Researcher: Which surface of the target does the binder cover? The target is a CENP-V/GFA domain-containing protein from Gammaproteobacteria, possibly one domain of it, and the binder is a 73-residue minibinder.

Target sequence: MRNIKGSCICGSAKYEVTGSVKKVVNCHCTLCRKMNGSAFSTYAIVLNTDFKLLNGYLTSHQVSLNASKHFCGSCGTPIFNTNPKLEGLVILHFGSLDSALELTPDINIYCDSKLNWVHNVADFLSLPQGVPSN

Starting binder: QSRAELEAKLRDLRRRHTQAFKRYANLALNPAAAKGTGEEPTPEEKAQLFNKYVAEMNALEEQMDEVRALLAQ

Predicted complex (target, then binder):
Amino acid sequence: MRNIKGSCICGSAKYEVTGSVKKVVNCHCTLCRKMNGSAFSTYAIVLNTDFKLLNGYLTSHQVSLNASKHFCGSCGTPIFNTNPKLEGLVILHFGSLDSALELTPDINIYCDSKLNWVHNVADFLSLPQGVPSN
Amino acid sequence: QSRAELEAKLRDLRRRHTQAFKRYANLALNPAAAKGTGEEPTPEEKAQLFNKYVAEMNALEEQMDEVRALLAQ
């Protein structure tokens, strides 16, 4: 899986990945839950040497000693995280990918803080589109 | 090879790929434990190990791609 592309919702931030995704990870930690506004976060991990930001300005926030989160400066779309101890890796938000969407998670981490109902997500009522009226 | 055998092979390849990724991540996060003595590997030793683990992951990915192509027939 080569030449993977991603972008923010407004289109100003764009990136490419010239190599493969090394892992897809679900993170259930409380920091990511709060910072991303989601029950859990899915990341596609790539080698830093394969990643290139093509366009756009990113705003960053250091959210802990070992975690910085990077967002589109124009629209706020989360793009990737970095960890200074993991300099060889870029931790992409899976939701920012435009391709390679068939990839599936390999690992769940920080499951001690995983919301119990995440296990049952497929059991909830599924609608193909939004909630219909009447 | 049967579809069931190919699926089992793919699961094994994915497990081994995850183990290689864990070795990469553990080396980055806890380099002293890689030697078992509390002594950190040199920058050159770390670079060689990182390259080794990347090569292991890449080789497993090629095998997984081959199995996926067979499963898609």
């Amino acid at each position: 899986m080569r030449n993977i592309k991603g972008s923010c919702i407004c289109g100003s931030a764009k990136y490419e990945v010239t190599g493969s995704v090394k892992k897809v990870v679900n993170c259930h930690c409380t920091l990511c839950r709060k910072m991303n506004g989601s029950a859990f976060s899915t990341y596609a991990i790539v080698l830093n040497t394969d990643f290139k930001l093509l366009n756009g300005y990113l705003t960053s926030h250091q959210v802990s000693l070992n975690a910085s989160k990077h967002f589109c400066g124009s629209c706020g779309t989360p793009i990737f995280n970095t960890n200074p101890k993991l300099e060889g890796l870029v931790i992409l938000h899976f939701g920012s990918l435009d391709s390679a969407l068939e990839l599936t998670p390999d690992i769940n981490i920080y499951c001690d803080s995983k919301l119990n109902w995440v296990h049952n997500v497929a059991d909830f009522l599924s609608l193909p589109q939004g909630v219909p009226s009447n | 090879q049967s579809r069931a055998e190919l699926e089992a092979k793919l699961r094994d390849l994915r497990r081994r790929h995850t183990q290689a990724f864990k070795r990469y991540a553990n080396l980055a996060l806890n380099p002293a434990a890689a030697k078992g003595t509390g002594e950190e590997p040199t920058p050159e030793e770390k670079a060689q190990l990182f390259n080794k683990y990347v090569a292991e992951m890449n080789a497993l990915e090629e095998q997984m791609d081959e199995v996926r192509a067979l499963l898609a027939q």

Modeller: Its first and third helices lie across a patch of strands and loops. The strands present Lys22 and Lys23 alongside the hydrophobic Ile45, Leu47, Leu89 and Ile107, while the loops supply Ser20, Lys85, Leu86 and Asp106. All structures and mutation effects here are inferred from computer predictions, not measured. Each step is compared with the template, the best design so far.

Researcher: The first step is N58D, in helix 3. Is the variant predicted to bind less or more avidly than the template?

Modeller: Less avidly. The binder's Asn58 hydrogen-bonds to target Lys22, and aspartate makes that a salt bridge. Binder Glu61 already pairs with this lysine, so a second acid may be redundant. Asn58 stays.

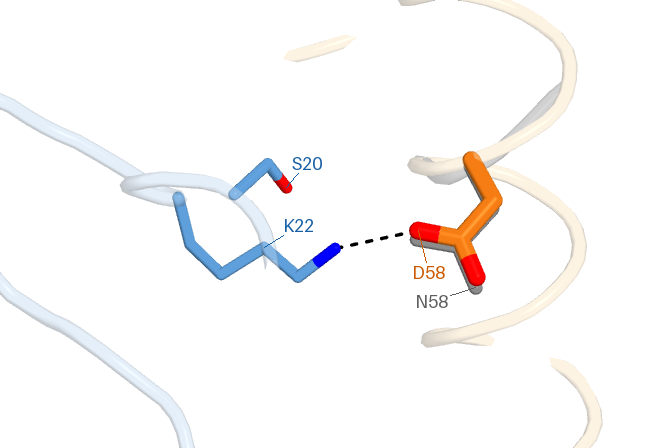
N58D beside target Ser20 and Lys22, with the old side chain gray, the new one orange and target residues blue. In every panel, a dashed line is a polar contact in that particular model; a bond that most other predictions lack is treated as absent in the text.

Researcher: F21Y, in helix 1: keep or toss?

Modeller: Toss; predicted binding worsens. The binder's Phe21 rests against target Lys23 and Ile45, while the tyrosine variant cannot be placed reliably. The added hydroxyl probably suits this greasy spot poorly.

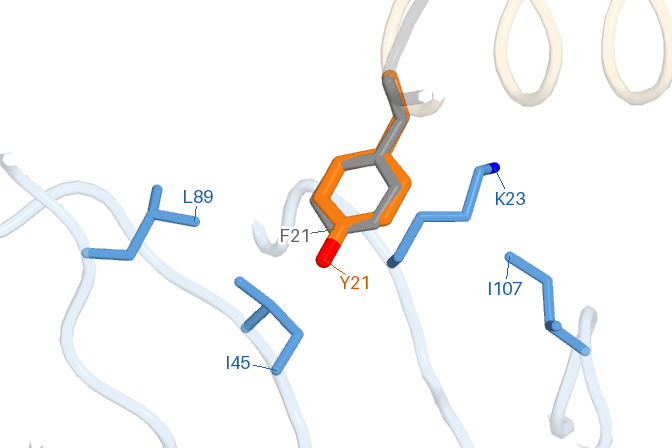
F21Y with target Lys23, Ile45, Leu89 and Ile107.

Researcher: Is T18R expected to bind more tightly than the template?

Modeller: No, much less tightly. Thr18, in helix 1, hydrogen-bonds to target Lys23 and nestles against it and Ile107. Arginine yields no dependable complex, plausibly because it brings bulk and positive charge next to a lysine.

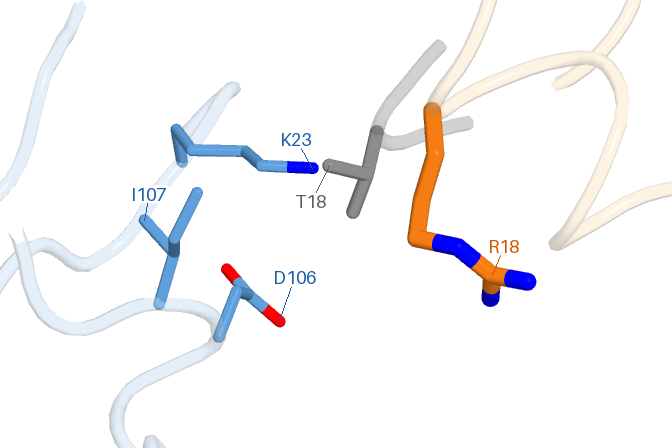
T18R with target Lys23, Asp106 and Ile107.

Researcher: Does V54I make modelled binding less or more avid?

Modeller: It is about equally avid. Valine and isoleucine both lean from helix 3 onto target Leu47, and the extra carbon seems to add little. The template keeps valine.

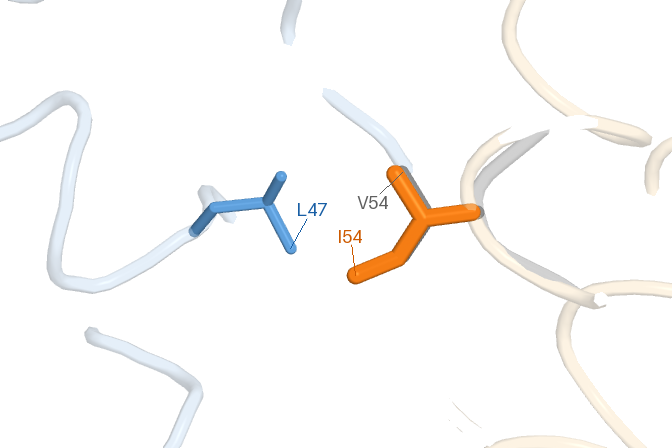
V54I with target Leu47.

Researcher: Keep or toss E61Y?

Modeller: Toss; computed binding worsens sharply. From helix 3, Glu61 hydrogen-bonds to target Ser20 and forms a salt bridge with target Lys22. Tyrosine cannot supply that charge, and the variant's position on the target is uncertain.

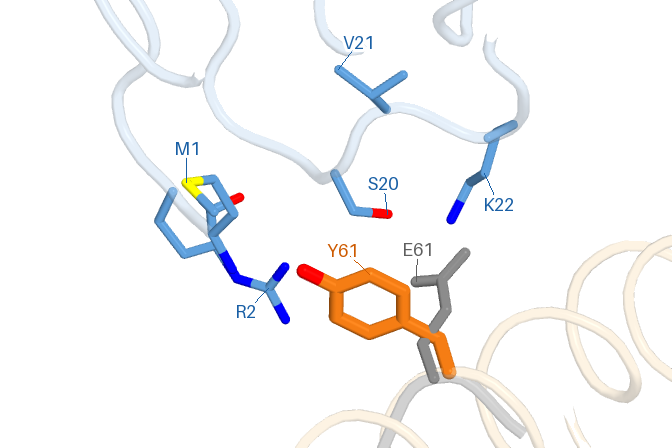
E61Y laid onto the earlier design's pose, with target Ser20, Val21 and Lys22.

Researcher: Does E61I, at the same position, bind more tightly?

Modeller: No, far less tightly in the prediction, again without a trustworthy pose. Isoleucine can make neither polar contact. An aromatic and an aliphatic replacement both fare badly, which points to the carboxylate as what matters.

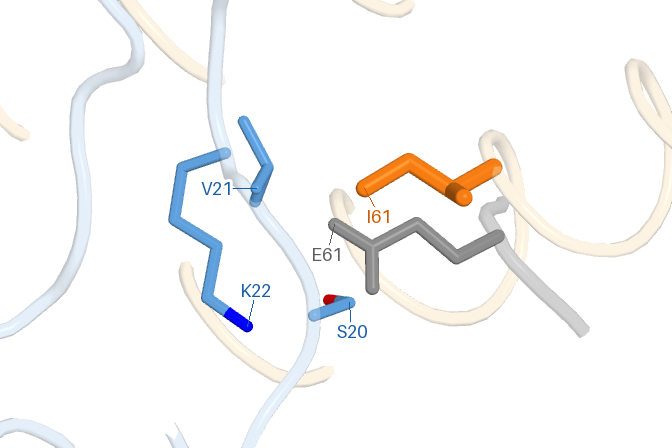
E61I with target Ser20, Val21 and Lys22.

Researcher: Is the Y24W variant less or more avid?

Modeller: Much less avid, as modelled. Tyr24, in helix 1, lies against target Leu89. With tryptophan no clear binding arrangement emerges, so the larger ring may simply not fit.

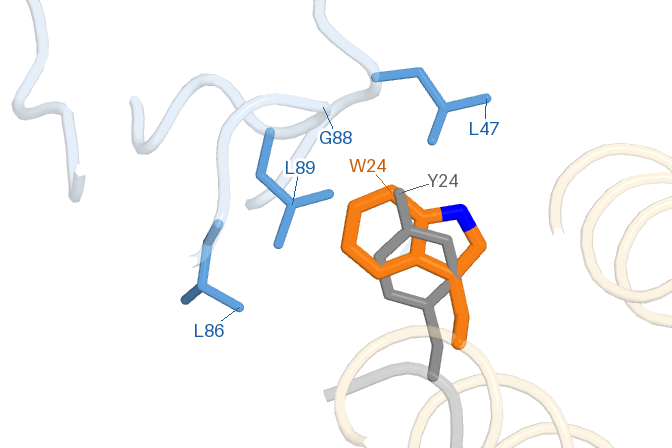
Y24W with target Leu47, Leu86, Gly88 and Leu89.

Researcher: H17D, also in helix 1: keep or toss?

Modeller: Either; predicted binding hardly moves, so the template stands. His17 touches target Lys22 and hydrogen-bonds to target Lys23. Aspartate forms a salt bridge with Lys23 instead, but the Lys22 contact goes, as does binder Thr18's hydrogen bond to Lys23. Gain and losses may cancel.

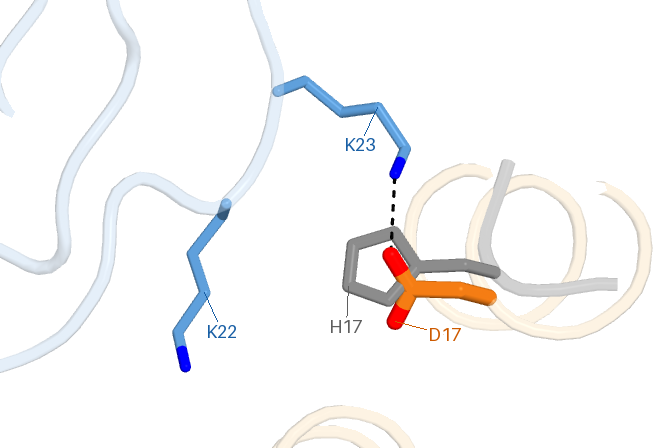
H17D with target Lys22 and Lys23.

Researcher: Does A28S tighten binding?

Modeller: No, it is predicted to be about as tight. Ala28, in helix 1, only grazes target Lys85 and Leu86, whereas serine hydrogen-bonds to target Glu87. Binder Lys46 and Phe50 also meet Glu87, and Phe21 reaches target Leu89. These extra contacts bring no evident benefit, and alanine stays.

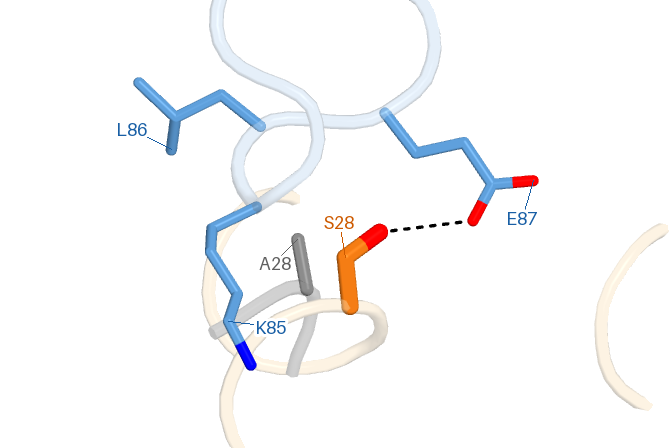
A28S with target Lys85, Leu86 and Glu87.

Researcher: Next is K22L, at the binder's own Lys22 in helix 1. Less or more avid?

Modeller: More avid, by the prediction. The lysine has no lasting contact with the target, while leucine brushes target Ile107. Binder Phe21 now meets Ile107 too, Tyr24 hydrogen-bonds to the backbone of target Glu87, and Ala28 settles on target Leu86. Replacing a charge with a hydrophobic group may help the helix seat itself. This becomes the template.

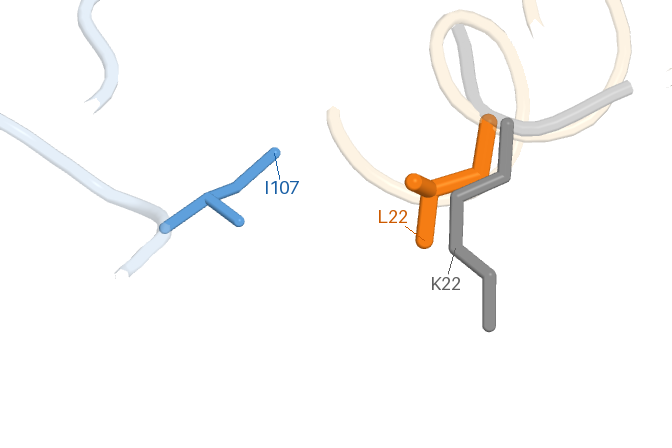
Binder mutation K22L with target Ile107.

Researcher: Keep or toss K46T, in helix 3?

Modeller: Either; computed binding is essentially unchanged. The template's Lys46 forms a salt bridge with target Glu87, and threonine makes no steady contact. Binder Tyr24 and Phe50 also lose Glu87, and Ala28 loses target Leu86, suggesting these loop contacts count for little. The mutation is not carried forward.

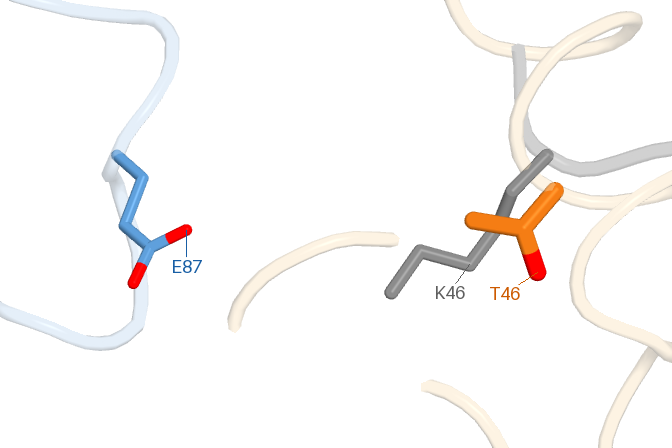
K46T with target Glu87.

Researcher: Is H17W predicted to bind more tightly?

Modeller: No, far less tightly. Histidine fits against target Lys22 and Lys23, but the tryptophan variant has no reliable pose. Since the small aspartate is tolerated here, crowding is a likely cause.

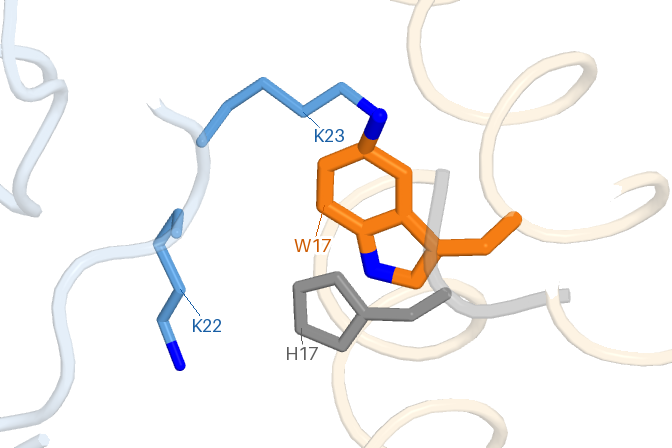
H17W with target Lys22 and Lys23.

Researcher: Is F50Y, in helix 3, less or more avid than the template?

Modeller: About equally avid in the model. Phe50 rests on target Glu87, and tyrosine gives up that contact at no apparent cost. Phenylalanine stays.

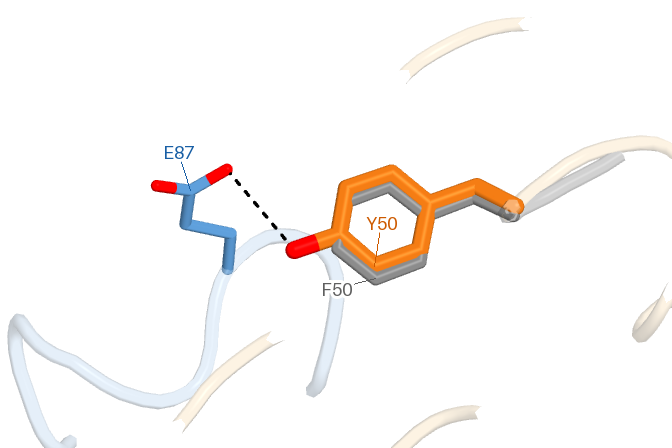
F50Y with target Glu87.

Researcher: This step is E61Y again, now on the template carrying K22L. Keep or toss?

Modeller: Toss; predicted binding drops steeply. Tyrosine lies against target Ser20, but the hydrogen bond to it and the salt bridge to target Lys22 are gone. Binder Tyr24, Ala28 and Lys46 also lose their contacts with target Leu86 and Glu87. A new hydrogen bond from binder Thr18 to target Asp106 does not appear to compensate.

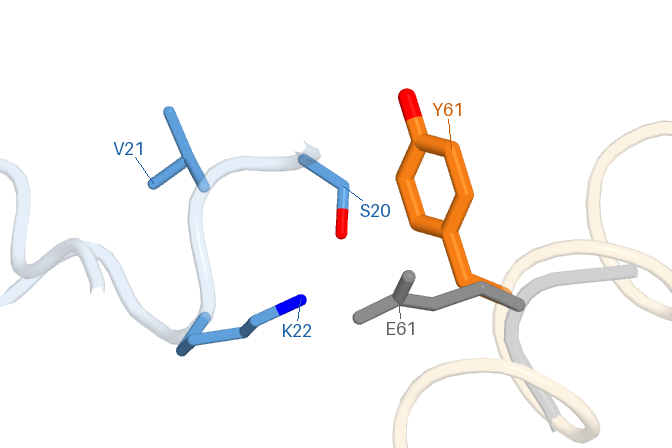
E61Y with target Ser20, Val21 and Lys22.

Researcher: Does the F21E variant bind more tightly?

Modeller: No, it is expected to bind much less tightly. Phe21 now covers target Lys23, Ile45 and Ile107, and glutamate leaves the pose unresolved. An acid might seem apt beside a lysine, but both this mutation and F21Y suggest the site needs a nonpolar group.

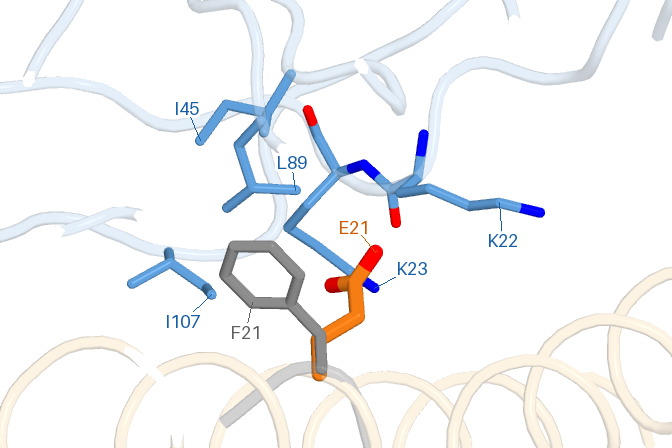
F21E laid onto the earlier design's pose, with target Lys22, Lys23, Ile45, Leu89 and Ile107.

Researcher: Does L22I make the binder less or more avid?

Modeller: Neither; the prediction is about level. Isoleucine loses leucine's light touch on target Ile107, and binder Tyr24, Lys46 and Phe50 let go of target Glu87. The benefit of K22L may therefore owe more to replacing the lysine than to any particular contact. Leucine stays.

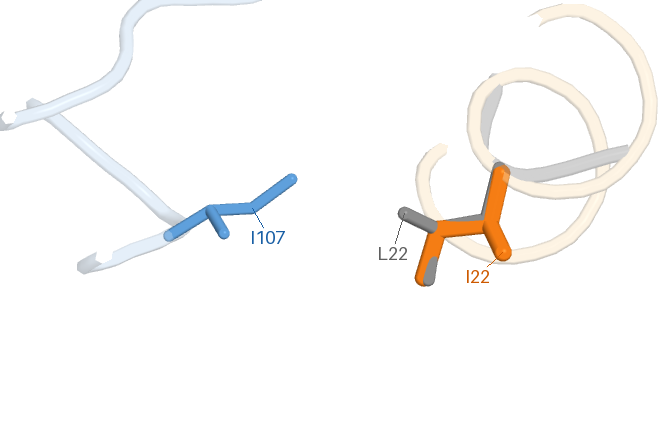
L22I with target Ile107.

Researcher: H17T: keep or toss?

Modeller: Keep; modelled binding improves. Threonine gives up histidine's contact with target Lys22 but preserves the hydrogen bond to target Lys23. Binder Arg14 gains a hydrogen bond to the backbone of target Thr104, while Tyr24, Ala28 and Lys46 release target Leu86 and Glu87. Given the results for aspartate and tryptophan, a compact, neutral partner for Lys23 seems to suit best. The template now carries K22L and H17T.

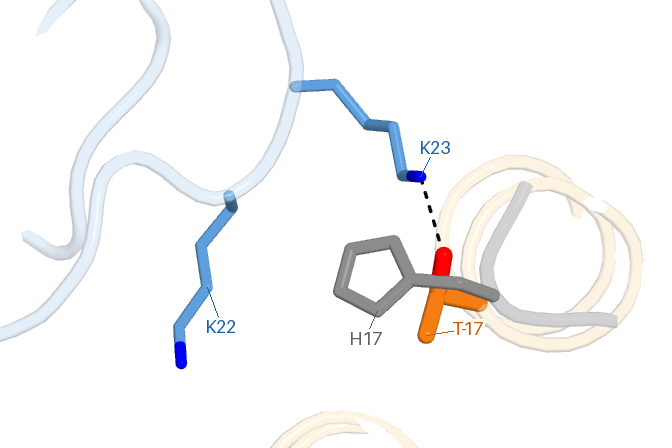
H17T with target Lys22 and Lys23.

Researcher: Is Q48R, in helix 3, expected to bind more tightly?

Modeller: No, about as tightly. Neither glutamine nor arginine engages the target in any sustained way, which presumably explains the indifference. The template is unchanged.

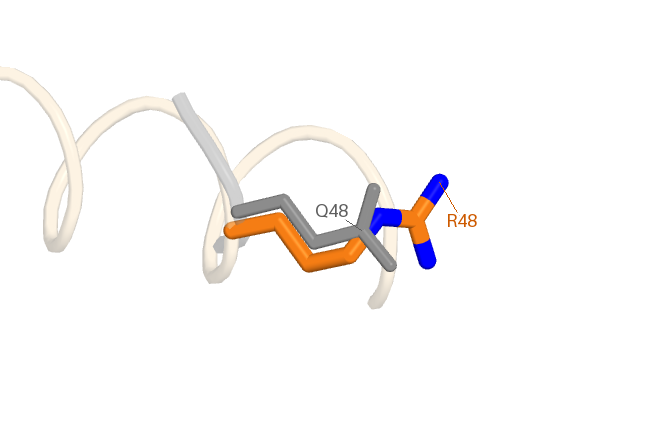
Q48R, with no target residue close enough to be drawn.

Researcher: Is Y53F, in the same helix, less or more avid?

Modeller: More avid, as predicted, so it joins the template. Tyr53 has no steady target contact, and phenylalanine just reaches target Leu89. Binder Leu22 now sits on target Ile107, and Phe50 on target Leu47. Against that, binder Thr18 stops leaning on target Lys23, Tyr24 leaves target Leu89, Asn58 loses its hydrogen bond to target Lys22, and Arg14 comes near the like-charged Lys23. Dropping the hydroxyl may let the hydrophobic surfaces fit better, though such mixed changes do not settle the cause.

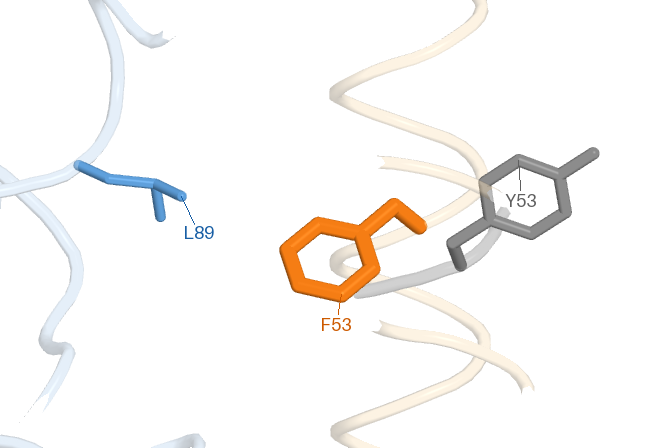
Y53F with target Leu89.

Researcher: Which design is best overall?

Modeller: The one carrying H17T, K22L and Y53F. It is predicted to bind far better than the starting design, with a confidently modelled interface.

Final binder: QSRAELEAKLRDLRRRTTQAFLRYANLALNPAAAKGTGEEPTPEEKAQLFNKFVAEMNALEEQMDEVRALLAQ

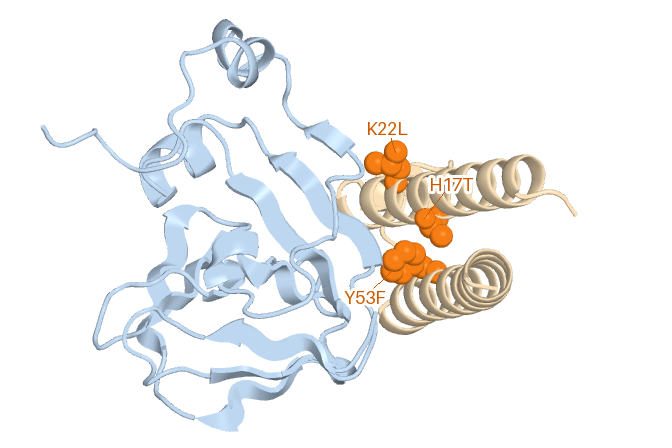
The whole final complex, with the target pale blue, the binder pale orange and side chains that differ from the start as orange spheres.

Researcher: What does this target want from a binder?

Modeller: The predictions favor well-chosen partners for its two strand lysines. Binder Glu61 pairs with target Lys22 and Ser20, with Met57 resting on that lysine. Small, polar threonines at binder positions 17 and 18 hydrogen-bond to target Lys23. Nearby, binder Arg14 forms a salt bridge with target Asp106 and hydrogen-bonds to Thr104 and the Pro105 backbone.

They also favor nonpolar cover for the rest: binder Phe21 on target Lys23 and Ile45, Leu22 on Ile107, Leu29 on Lys85 and Leu86, Val54 on Leu47, and Phe50 on Leu47, Gly88 and Leu89. Phenylalanine is preferred to tyrosine at binder position 53.

On the binder, they argue against losing the acid at 61, adding one at 58, putting polar groups at 21, arginine at 18, or tryptophan at 17 or 24. Extra contacts with target Glu87 appear to offer little.